Reshaping a nanobody against a bacterial acetyltransferase

The target was an acetyltransferase from Bacillales, possibly one domain of a larger protein. Its site spread over strands and loops, mixing greasy side chains with histidines, a tyrosine, a tryptophan and some charged groups. The binder was a 125-residue nanobody. The structures here were all computed, so read every effect on binding as a prediction and not a measurement.

The target sequence: GLPLVRFEVVIHPSAVISGSARIQNGTVVMASSVIQADADVGIHTIVNTGAIVEHDNRIGNYVHLSPGTVLTGGVTVMEGAHLGAGTAVIPGKTIGRWSVTGAGSAVIHDIPDDCTAVGVPARKIK

The starting nanobody: EVQLVESGGGLVEAGGSLRLSCVASGLTGSILSYAWFRQVPGQEREFVSHINLEFGFIYYADSVKGRFTISRDNAKNAMYLQMNELKPDDTAVYYCAALLDLILDDGGTRLERFWGQGTQVTVSS

Predicted structure:
């Protein structure tokens, strides 16, 4: 990418961002995404097309929320995690640091650090 | 099979420099990002630096910011970590990691993170 993109917050005009949400520098918020009240989004995170970050979510640094990801209330996504396209996470769950969810995963249990989880429901596959 | 191989570690005096390399081979898909981590025996693995190849974002842990520089050579599937002004606290085994979007035999894809075997960096006081 261009050097300018690496140092700026990029927010697509069609994104809907609550006035009480906090978004740190270097984060990109793509088209049709939603960031709801009191959500915190860390630095250098990608909120990709159509991703939904619900109320009170805590999104760490260096996170990638792939297109169509749905995080329901009170979800925590730890530093470096990469959620595959269409991942859905039920309320209150935590996705561990540098973990990966497969596309279309349904997360109904906490996902540990440093793992890959896939499926409906999401299971660690090592 | 996908393999990541680190090199460039060694013994260096405080204030010195080292350049680590990480070369990926056996790829069956695209590399989306690279990262460096380090680990001292008996401690949890610590994030050092990350580069997102899709958007070009580069991040550093506060403890190394201004001293370490990550770079890549996409033609060689290689990532580098230039480590300057090294301190004894930088002593650790350094691991590279890569997130790949693998192409499966059926034409589908799967995201998976791969790790290298590590290279020892020792900084003497």
């Amino acid at each position: 990418g261009l050097p300018l993109v690496r140092f700026e917050v990029v927010i697509h005009p069609s994104a809907v961002i609550s006035g009480s949400a906090r978004i740190q520098n270097g984060t990109v918020v793509m088209a049709s995404s939603v960031i709801q009240a009191d959500a915190d989004v860390g630095i250098h995170t990608i909120v990709n097309t159509g991703a939904i970050v619900e109320h009170d979510n805590r999104i760490g640094n260096y996170v990638h929320l792939s297109p169509g990801t749905v995080l329901t209330g009170g979800v925590t996504v730890m530093e470096g995690a990469h959620l595959g396209a269409g991942t859905a996470v039920i309320p209150g769950k935590t996705i561990g640091r540098w973990s990966v969810t497969g596309a279309g995963s349904a997360v109904i249990h906490d996902i540990p650090d440093d793992c890959t989880a896939v499926g409906v429901p999401a299971r660690k596959i090592k | 099979e996908v393999q990541l191989v680190e090199s460039g570690g060694g013994l260096v005096e405080a204030g010195g420099s080292l350049r680590l390399s990480c070369v990926a081979s056996g790829l069956t898909g695209s590399i989306l990002s690279y990262a460096w981590f380090r680990q001292v025996p008996g401690q949890e693995r610590e994030f050092v630096s990350h580069i997102n190849l899709e958007f070009g974002f580069i991040y550093y842990a506060d403890s190394v910011k201004g001293r370490f520089t990550i770079s890549r050579d996409n033609a060689k599937n290689a990532m580098y970590l230039q480590m300057n002004e090294l301190k004894p606290d930088d002593t650790a085994v350094y691991y590279c990691a890569a997130l790949l979007d693998l192409i499966l035999d059926d034409g589908g894809t799967r995201l998976e993170r791969f790790w290298g075997q590590g290279t020892q960096v020792t900084v003497s006081s």

Residues are numbered sequentially along each chain, without an antibody numbering scheme. In the starting model, the binder's framework residues F37 and F47 and its CDR2 residue H50 gathered around target W98. Elsewhere in CDR2, F55 and F57 covered a greasy patch formed by target V28, M30 and I46, while Y59 lay against target H44 and Y62. From CDR3, L99, L111 and R113 met target V100. Each variant was built on the best design so far, the working design, and compared with it.

In this binder, H50G+L99M was predicted to reduce binding sharply. H50 had rested on target W98, and L99 on target H82 and V100. Glycine removes the ring altogether, while methionine trades a branched side chain for a more flexible one. The variant had no reliable pose, so its new contacts could not be read, and it was dropped.

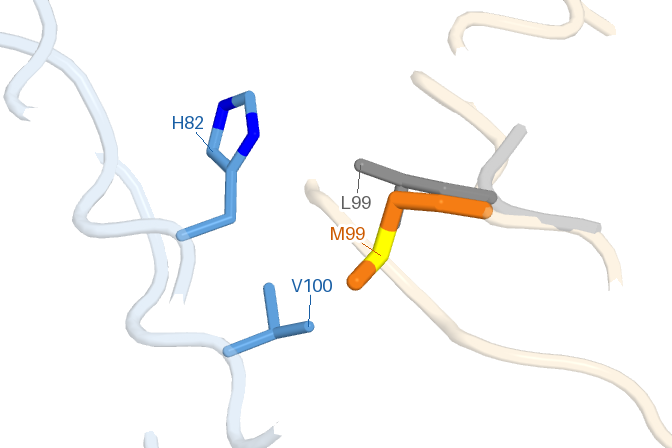
L99M near target H82 and V100, overlaid on the earlier design's pose, with the old side chain gray, the new one orange and target residues blue. Dashes in these pictures mark polar contacts in a single prediction; the discussion ignores those that don't recur across predictions.

When F55I+I58L went into CDR2, predicted affinity fell steeply. F55 had covered target M30 and I46, whereas I58 had no lasting contact. Isoleucine is still greasy, but it branches next to the backbone and may have fitted that patch poorly. With no trustworthy pose, this remained a guess.

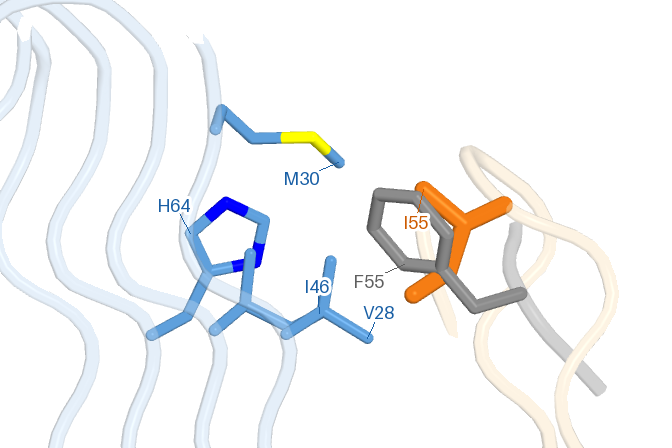
F55I with target V28, M30, I46 and H64.

Per the model, H50S+L111M probably impaired recognition of the target. Serine is too short to replace a histidine ring against target W98, and methionine reshaped the side chain that had touched target V100. No dependable complex emerged. Both variants that shrank position 50 had lost ground, hinting that its ring mattered, although each carried another replacement.

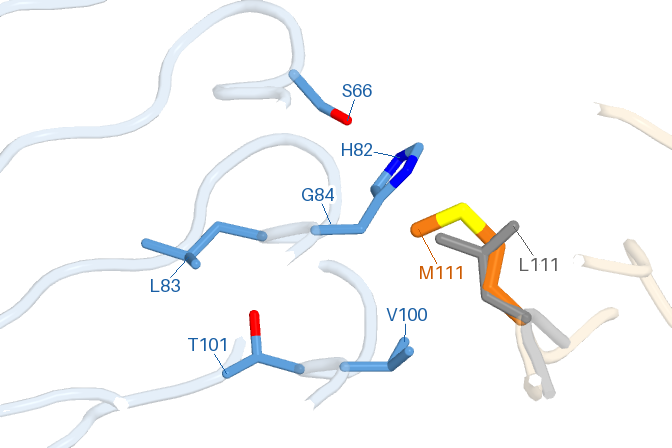
L111M with target H82, G84 and V100.

As a result of L32V+F55K, much predicted affinity was lost. L32, in CDR1, had only grazed target H82. The likelier cause was lysine at 55, which brought a charge to the oily surface of target M30 and I46, but the model could not place this variant with confidence.

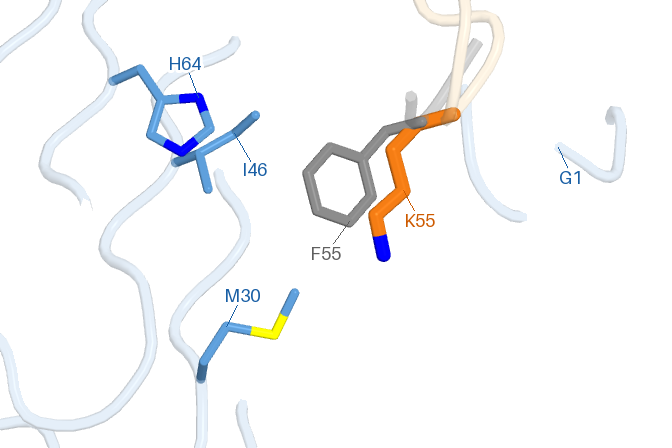
F55K near target M30, I46 and H64, overlaid on the earlier design's pose.

The F57L+L99A+L111I+R113K variant's predicted grip was far looser than before. All these positions had touched the target, F57 at V28 and I46 and the CDR3 residues around V100. R113 had also hydrogen-bonded to the backbone of target G80 and W98. Lysine keeps the charge but lacks arginine's flat, forked tip. With so many changes and an uncertain pose, no single replacement could be blamed.

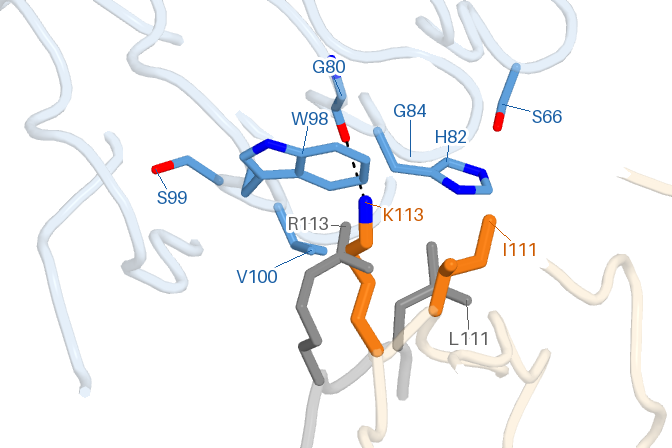
R113K and L111I with target G80, H82, W98 and V100.

In this binder, I58T+R113E greatly reduced modeled binding. Position 58 had no regular partner on the target, which pointed to 113. Backbone carbonyl oxygens need a hydrogen-bond donor, a role arginine can fill and charged glutamate cannot. No convincing pose was available to check that reading.

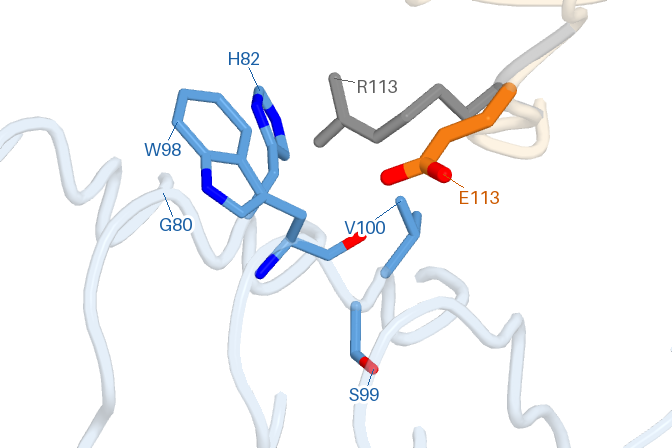
R113E near target G80, W98 and V100, overlaid on the earlier design's pose.

When L32M+G56D+F57H+L99I was put in, computed affinity dropped a long way. L32 and G56 had offered little or no contact, but aspartate and histidine made CDR2 more polar beside target V28 and I46. Isoleucine also changed the shape presented to target H82 and V100. Either could have hurt, and the binder found no settled position.

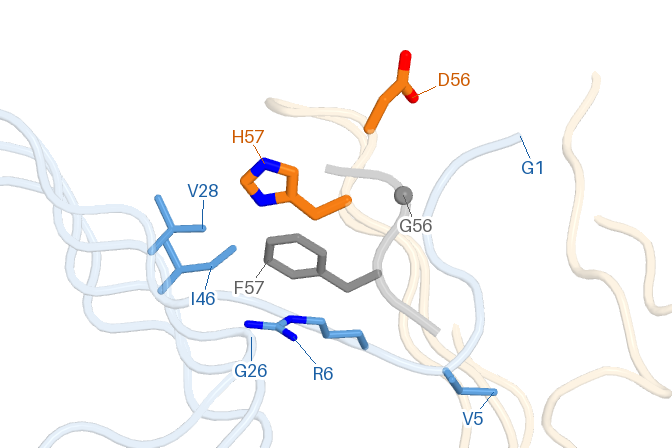
F57H and G56D with target R6, V28 and I46.

According to the model, L32Q+Y59L probably did severe damage to recognition. Y59 had lain against target H44 and Y62 and hydrogen-bonded to the backbone of H44. Leucine cannot make that bond with its side chain, and glutamine put a polar group at the fringe near target H82. The pose was too uncertain to show whether the lost bond, leucine's shape or the glutamine mattered.

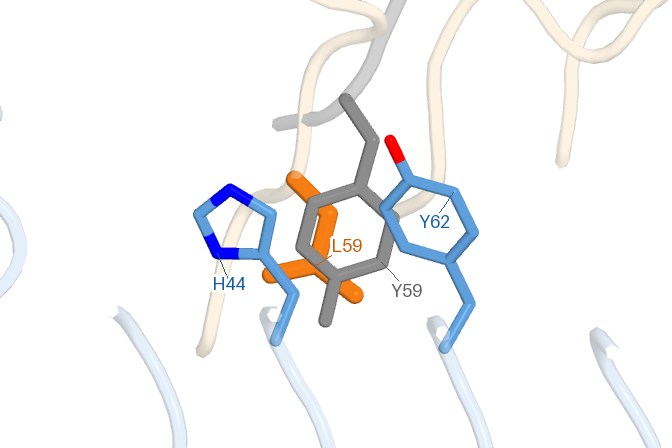
Y59L with target H44 and Y62.

With N52K+L111Y, a great deal of predicted affinity was lost. N52, in CDR2, had just brushed target I46 and H64, and L111 had leaned on target V100. Both new side chains were larger, so crowding was plausible, though there was no reliable complex to inspect.

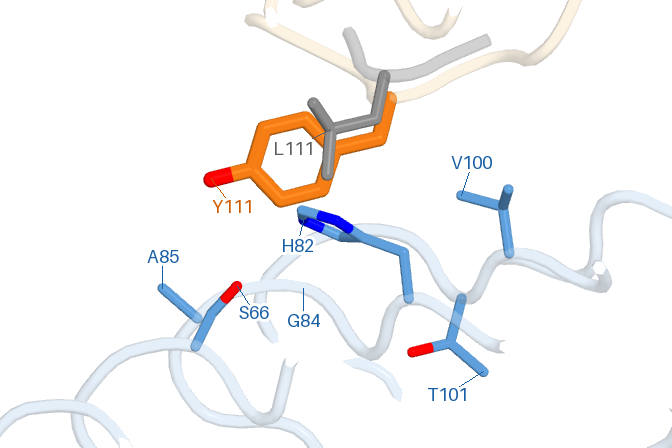
L111Y with target H82, G84 and V100.

The F57W+I58V+L99Q+R113L variant's modeled grip was much looser. It enlarged the ring over target V28 and I46, put a polar amide beside target V100, and removed the side chain that had bonded to the backbone of target G80 and W98. It could not be placed dependably, leaving these explanations tangled together.

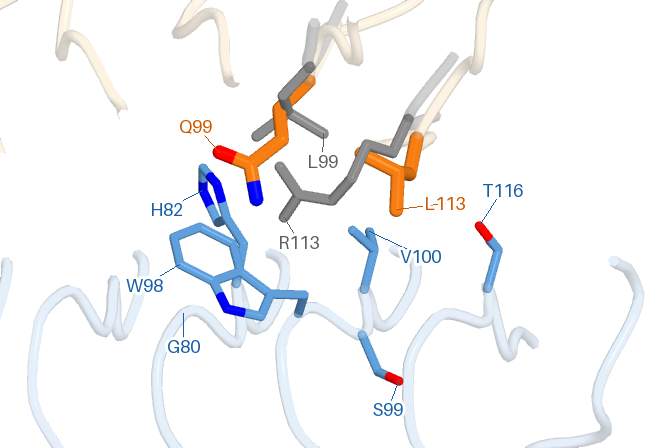
R113L and L99Q with target G80, H82, W98 and V100.

In this binder, F55W+G56I was expected to cut binding heavily. Tryptophan may have been too bulky for the spot on target M30 and I46. G56 made no sustained contact, but glycine permits backbone turns that isoleucine resists, so the loop itself may have suffered. No credible pose resulted, and the starting nanobody remained the working design.

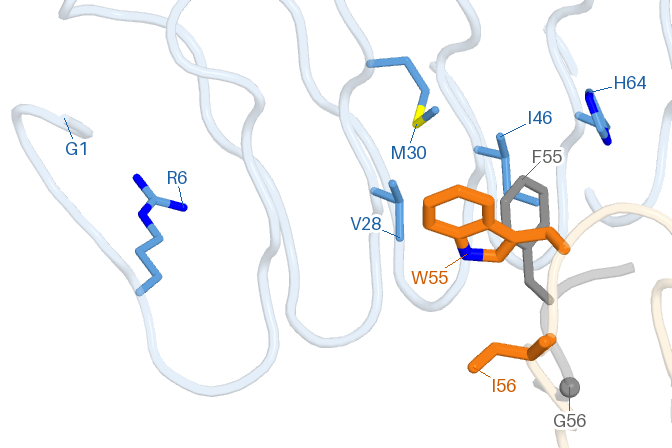
F55W and G56I with target V28, M30, I46 and H64.

When Y59A+L111E went in, predicted affinity rose dramatically. Alanine gave up the contact and hydrogen bond with target H44 but still touched target Y62, so that bond was evidently dispensable. Position 111 left target V100 and, as glutamate, rested against target H82 and hydrogen-bonded to it. A carboxylate can accept a bond from histidine, which the methionine and isoleucine tried there could not do well. Neither replacement was tested alone, and both were carried into the new working design.

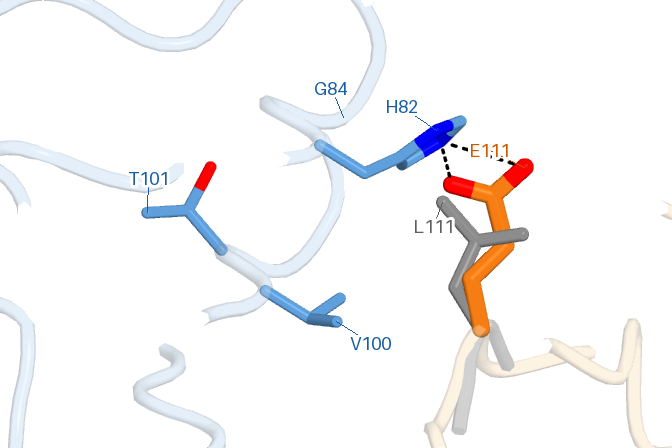
L111E with target H82, G84 and V100.

Per the model, F57L+F114W probably enhanced recognition. Leucine kept the greasy contacts with target V28 and I46 while letting go of H44, and binder N52 settled against I46. In CDR3, tryptophan only skimmed target K126, as phenylalanine had, and binder E112 lost its salt bridge to that lysine. The contacts did not readily explain the gain. Both replacements were kept, and F57L's earlier appearance in a losing variant showed how companions can obscure a replacement's worth.

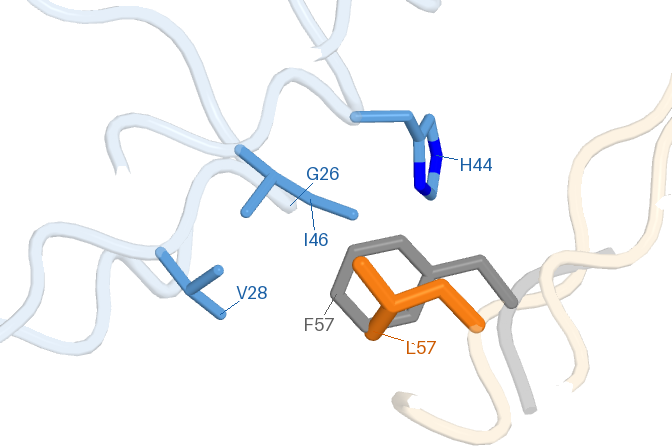
F57L with target V28, H44 and I46.

As a result of A35V+F55L+L100V+D101N, predicted affinity was gained. In CDR1, valine reached target W98, which alanine had hardly touched, plausibly filling a small gap beside the ring. L55 held on to target M30 and I46 but released V28 and N48, and binder N52 slipped off I46. Binder positions 100 and 101 made no lasting contact before or after. The credit could not be divided, and the whole set joined the working design.

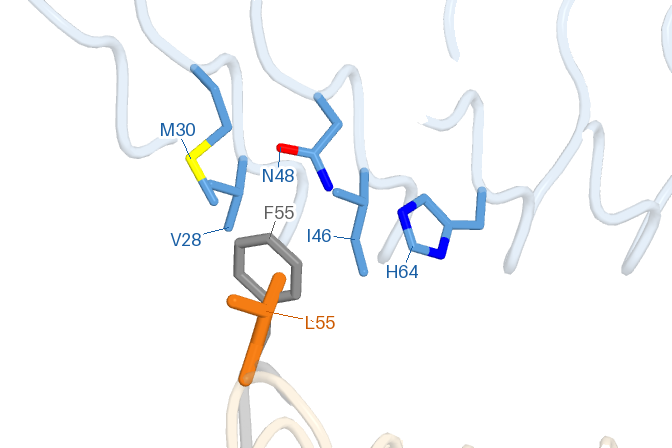
F55L with target V28, M30, I46 and N48.

The L55Y+A59S+R110Y+R113W variant's computed grip was far looser than the working design's. Y55 added a hydrogen bond to target N48, S59 kept alanine's contacts, and binder E112 regained its salt bridge. But Y110 abandoned target V118 and I125, where the arginine had lain. W113 still covered target W98 and V100 yet lost the hydrogen bonds to G80, W98 and K126. Binder L99 and W114 also lost packing. These CDR3 losses probably outweighed the additions, and the variant was dropped.

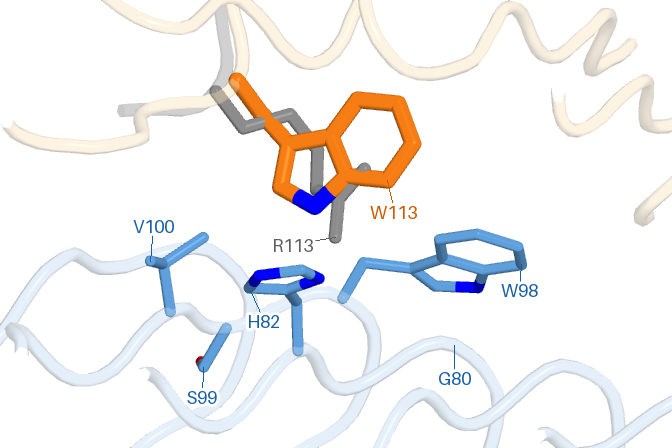
R113W with target G80, W98 and V100.

In this binder, A59H+R113Q was predicted to weaken binding drastically. Histidine returned bulk to the spot beside target H44 and Y62. Glutamine can donate hydrogen bonds, but it is neutral and shorter than arginine, and may not have reached the backbone of target G80 and W98. The model offered no firm pose.

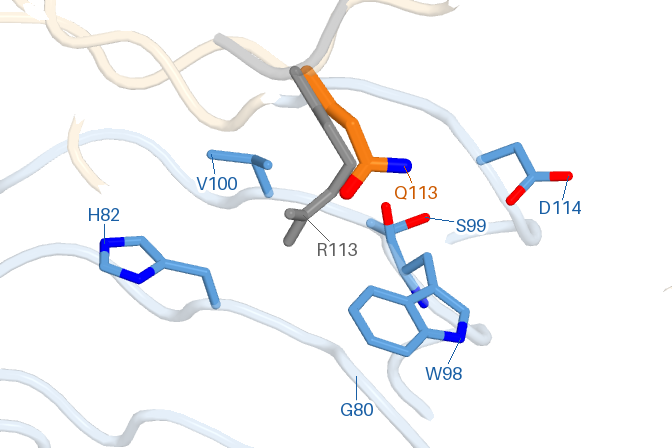
R113Q near target G80, W98 and V100, overlaid on the earlier design's pose.

When L57Q+I58V+R110L+R113E was introduced, modeled affinity plunged. Glutamine made the contact with target I46 polar, and valine trimmed a residue that only grazed target H44. Both arginines went too, one from target V118 and I125 and the other from its backbone partners. No reliable pose remained. Every variant that replaced R113 had fared badly, though none changed it alone.

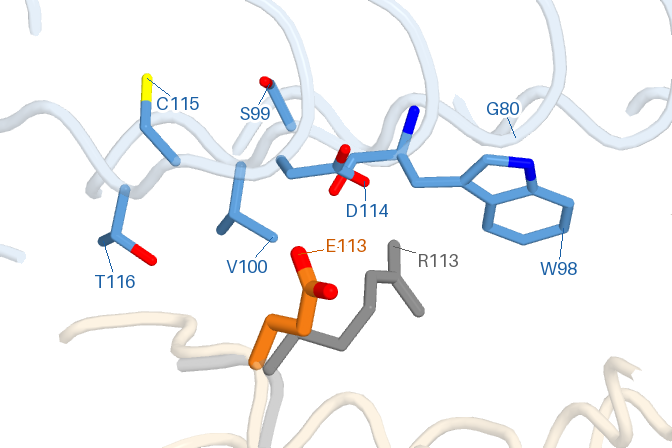
R113E with target G80, W98 and V100.

Per the model, L57I+E112Y probably impaired recognition. Isoleucine still met target I46, and tyrosine extended position 112's contact from target K126 to T116 and I125. However, an acid next to that lysine was gone, and binder K65 now sat near the similarly charged target R6. Less favorable charge pairing may have outweighed the extra packing, and the working design stayed as it was.

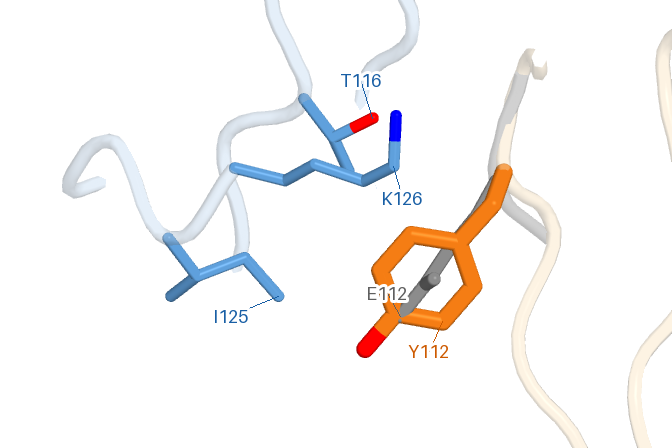
E112Y with target T116, I125 and K126.

The best design overall therefore carried A35V+F55L+F57L+Y59A+L100V+D101N+L111E+F114W. It was predicted to bind far better than the starting nanobody, and its interface was modeled with confidence.

Its sequence: EVQLVESGGGLVEAGGSLRLSCVASGLTGSILSYVWFRQVPGQEREFVSHINLELGLIAYADSVKGRFTISRDNAKNAMYLQMNELKPDDTAVYYCAALVNLILDDGGTREERWWGQGTQVTVSS

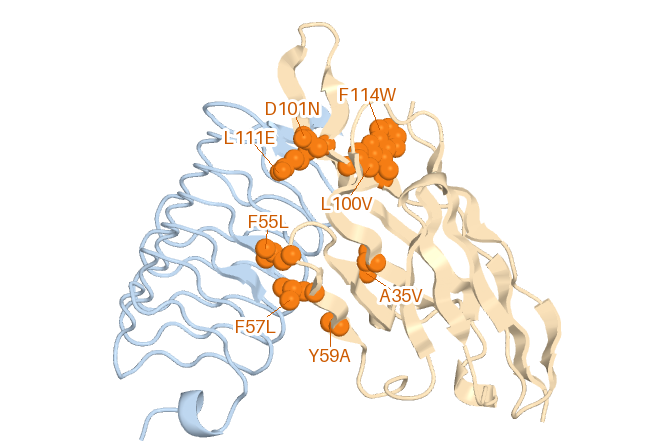
The final complex, with the target pale blue, the binder pale orange and side chains that differ from the start as orange spheres.

So what does this target want? The predictions favor a snug surround for target W98, built from binder V35, F37, F47 and H50. They favor arginine at binder 113, lying over target W98 and V100 while bonding to the backbone of G80 and W98. At target H82, the favored partners are a hydrogen-bonding glutamate at 111 and a leucine at 99, which also covers V100. Leucines at binder 55 and 57 suit the patch at target M30 and I46, with a small alanine at 59 beside target H44 and Y62. Along the edge, binder R110 covers target V118 and I125, E112 and W114 meet target K126, and framework R45 pairs with target D114.

The predictions argue against shrinking binder H50, replacing R113 or L99, and bringing charged, polar or oversized groups to the greasy patch. Since replacements always came in groups, these are patterns and not isolated effects. Extra contacts alone did not ensure a better prediction, especially when backbone hydrogen bonds or a well-placed charge were given up along the way.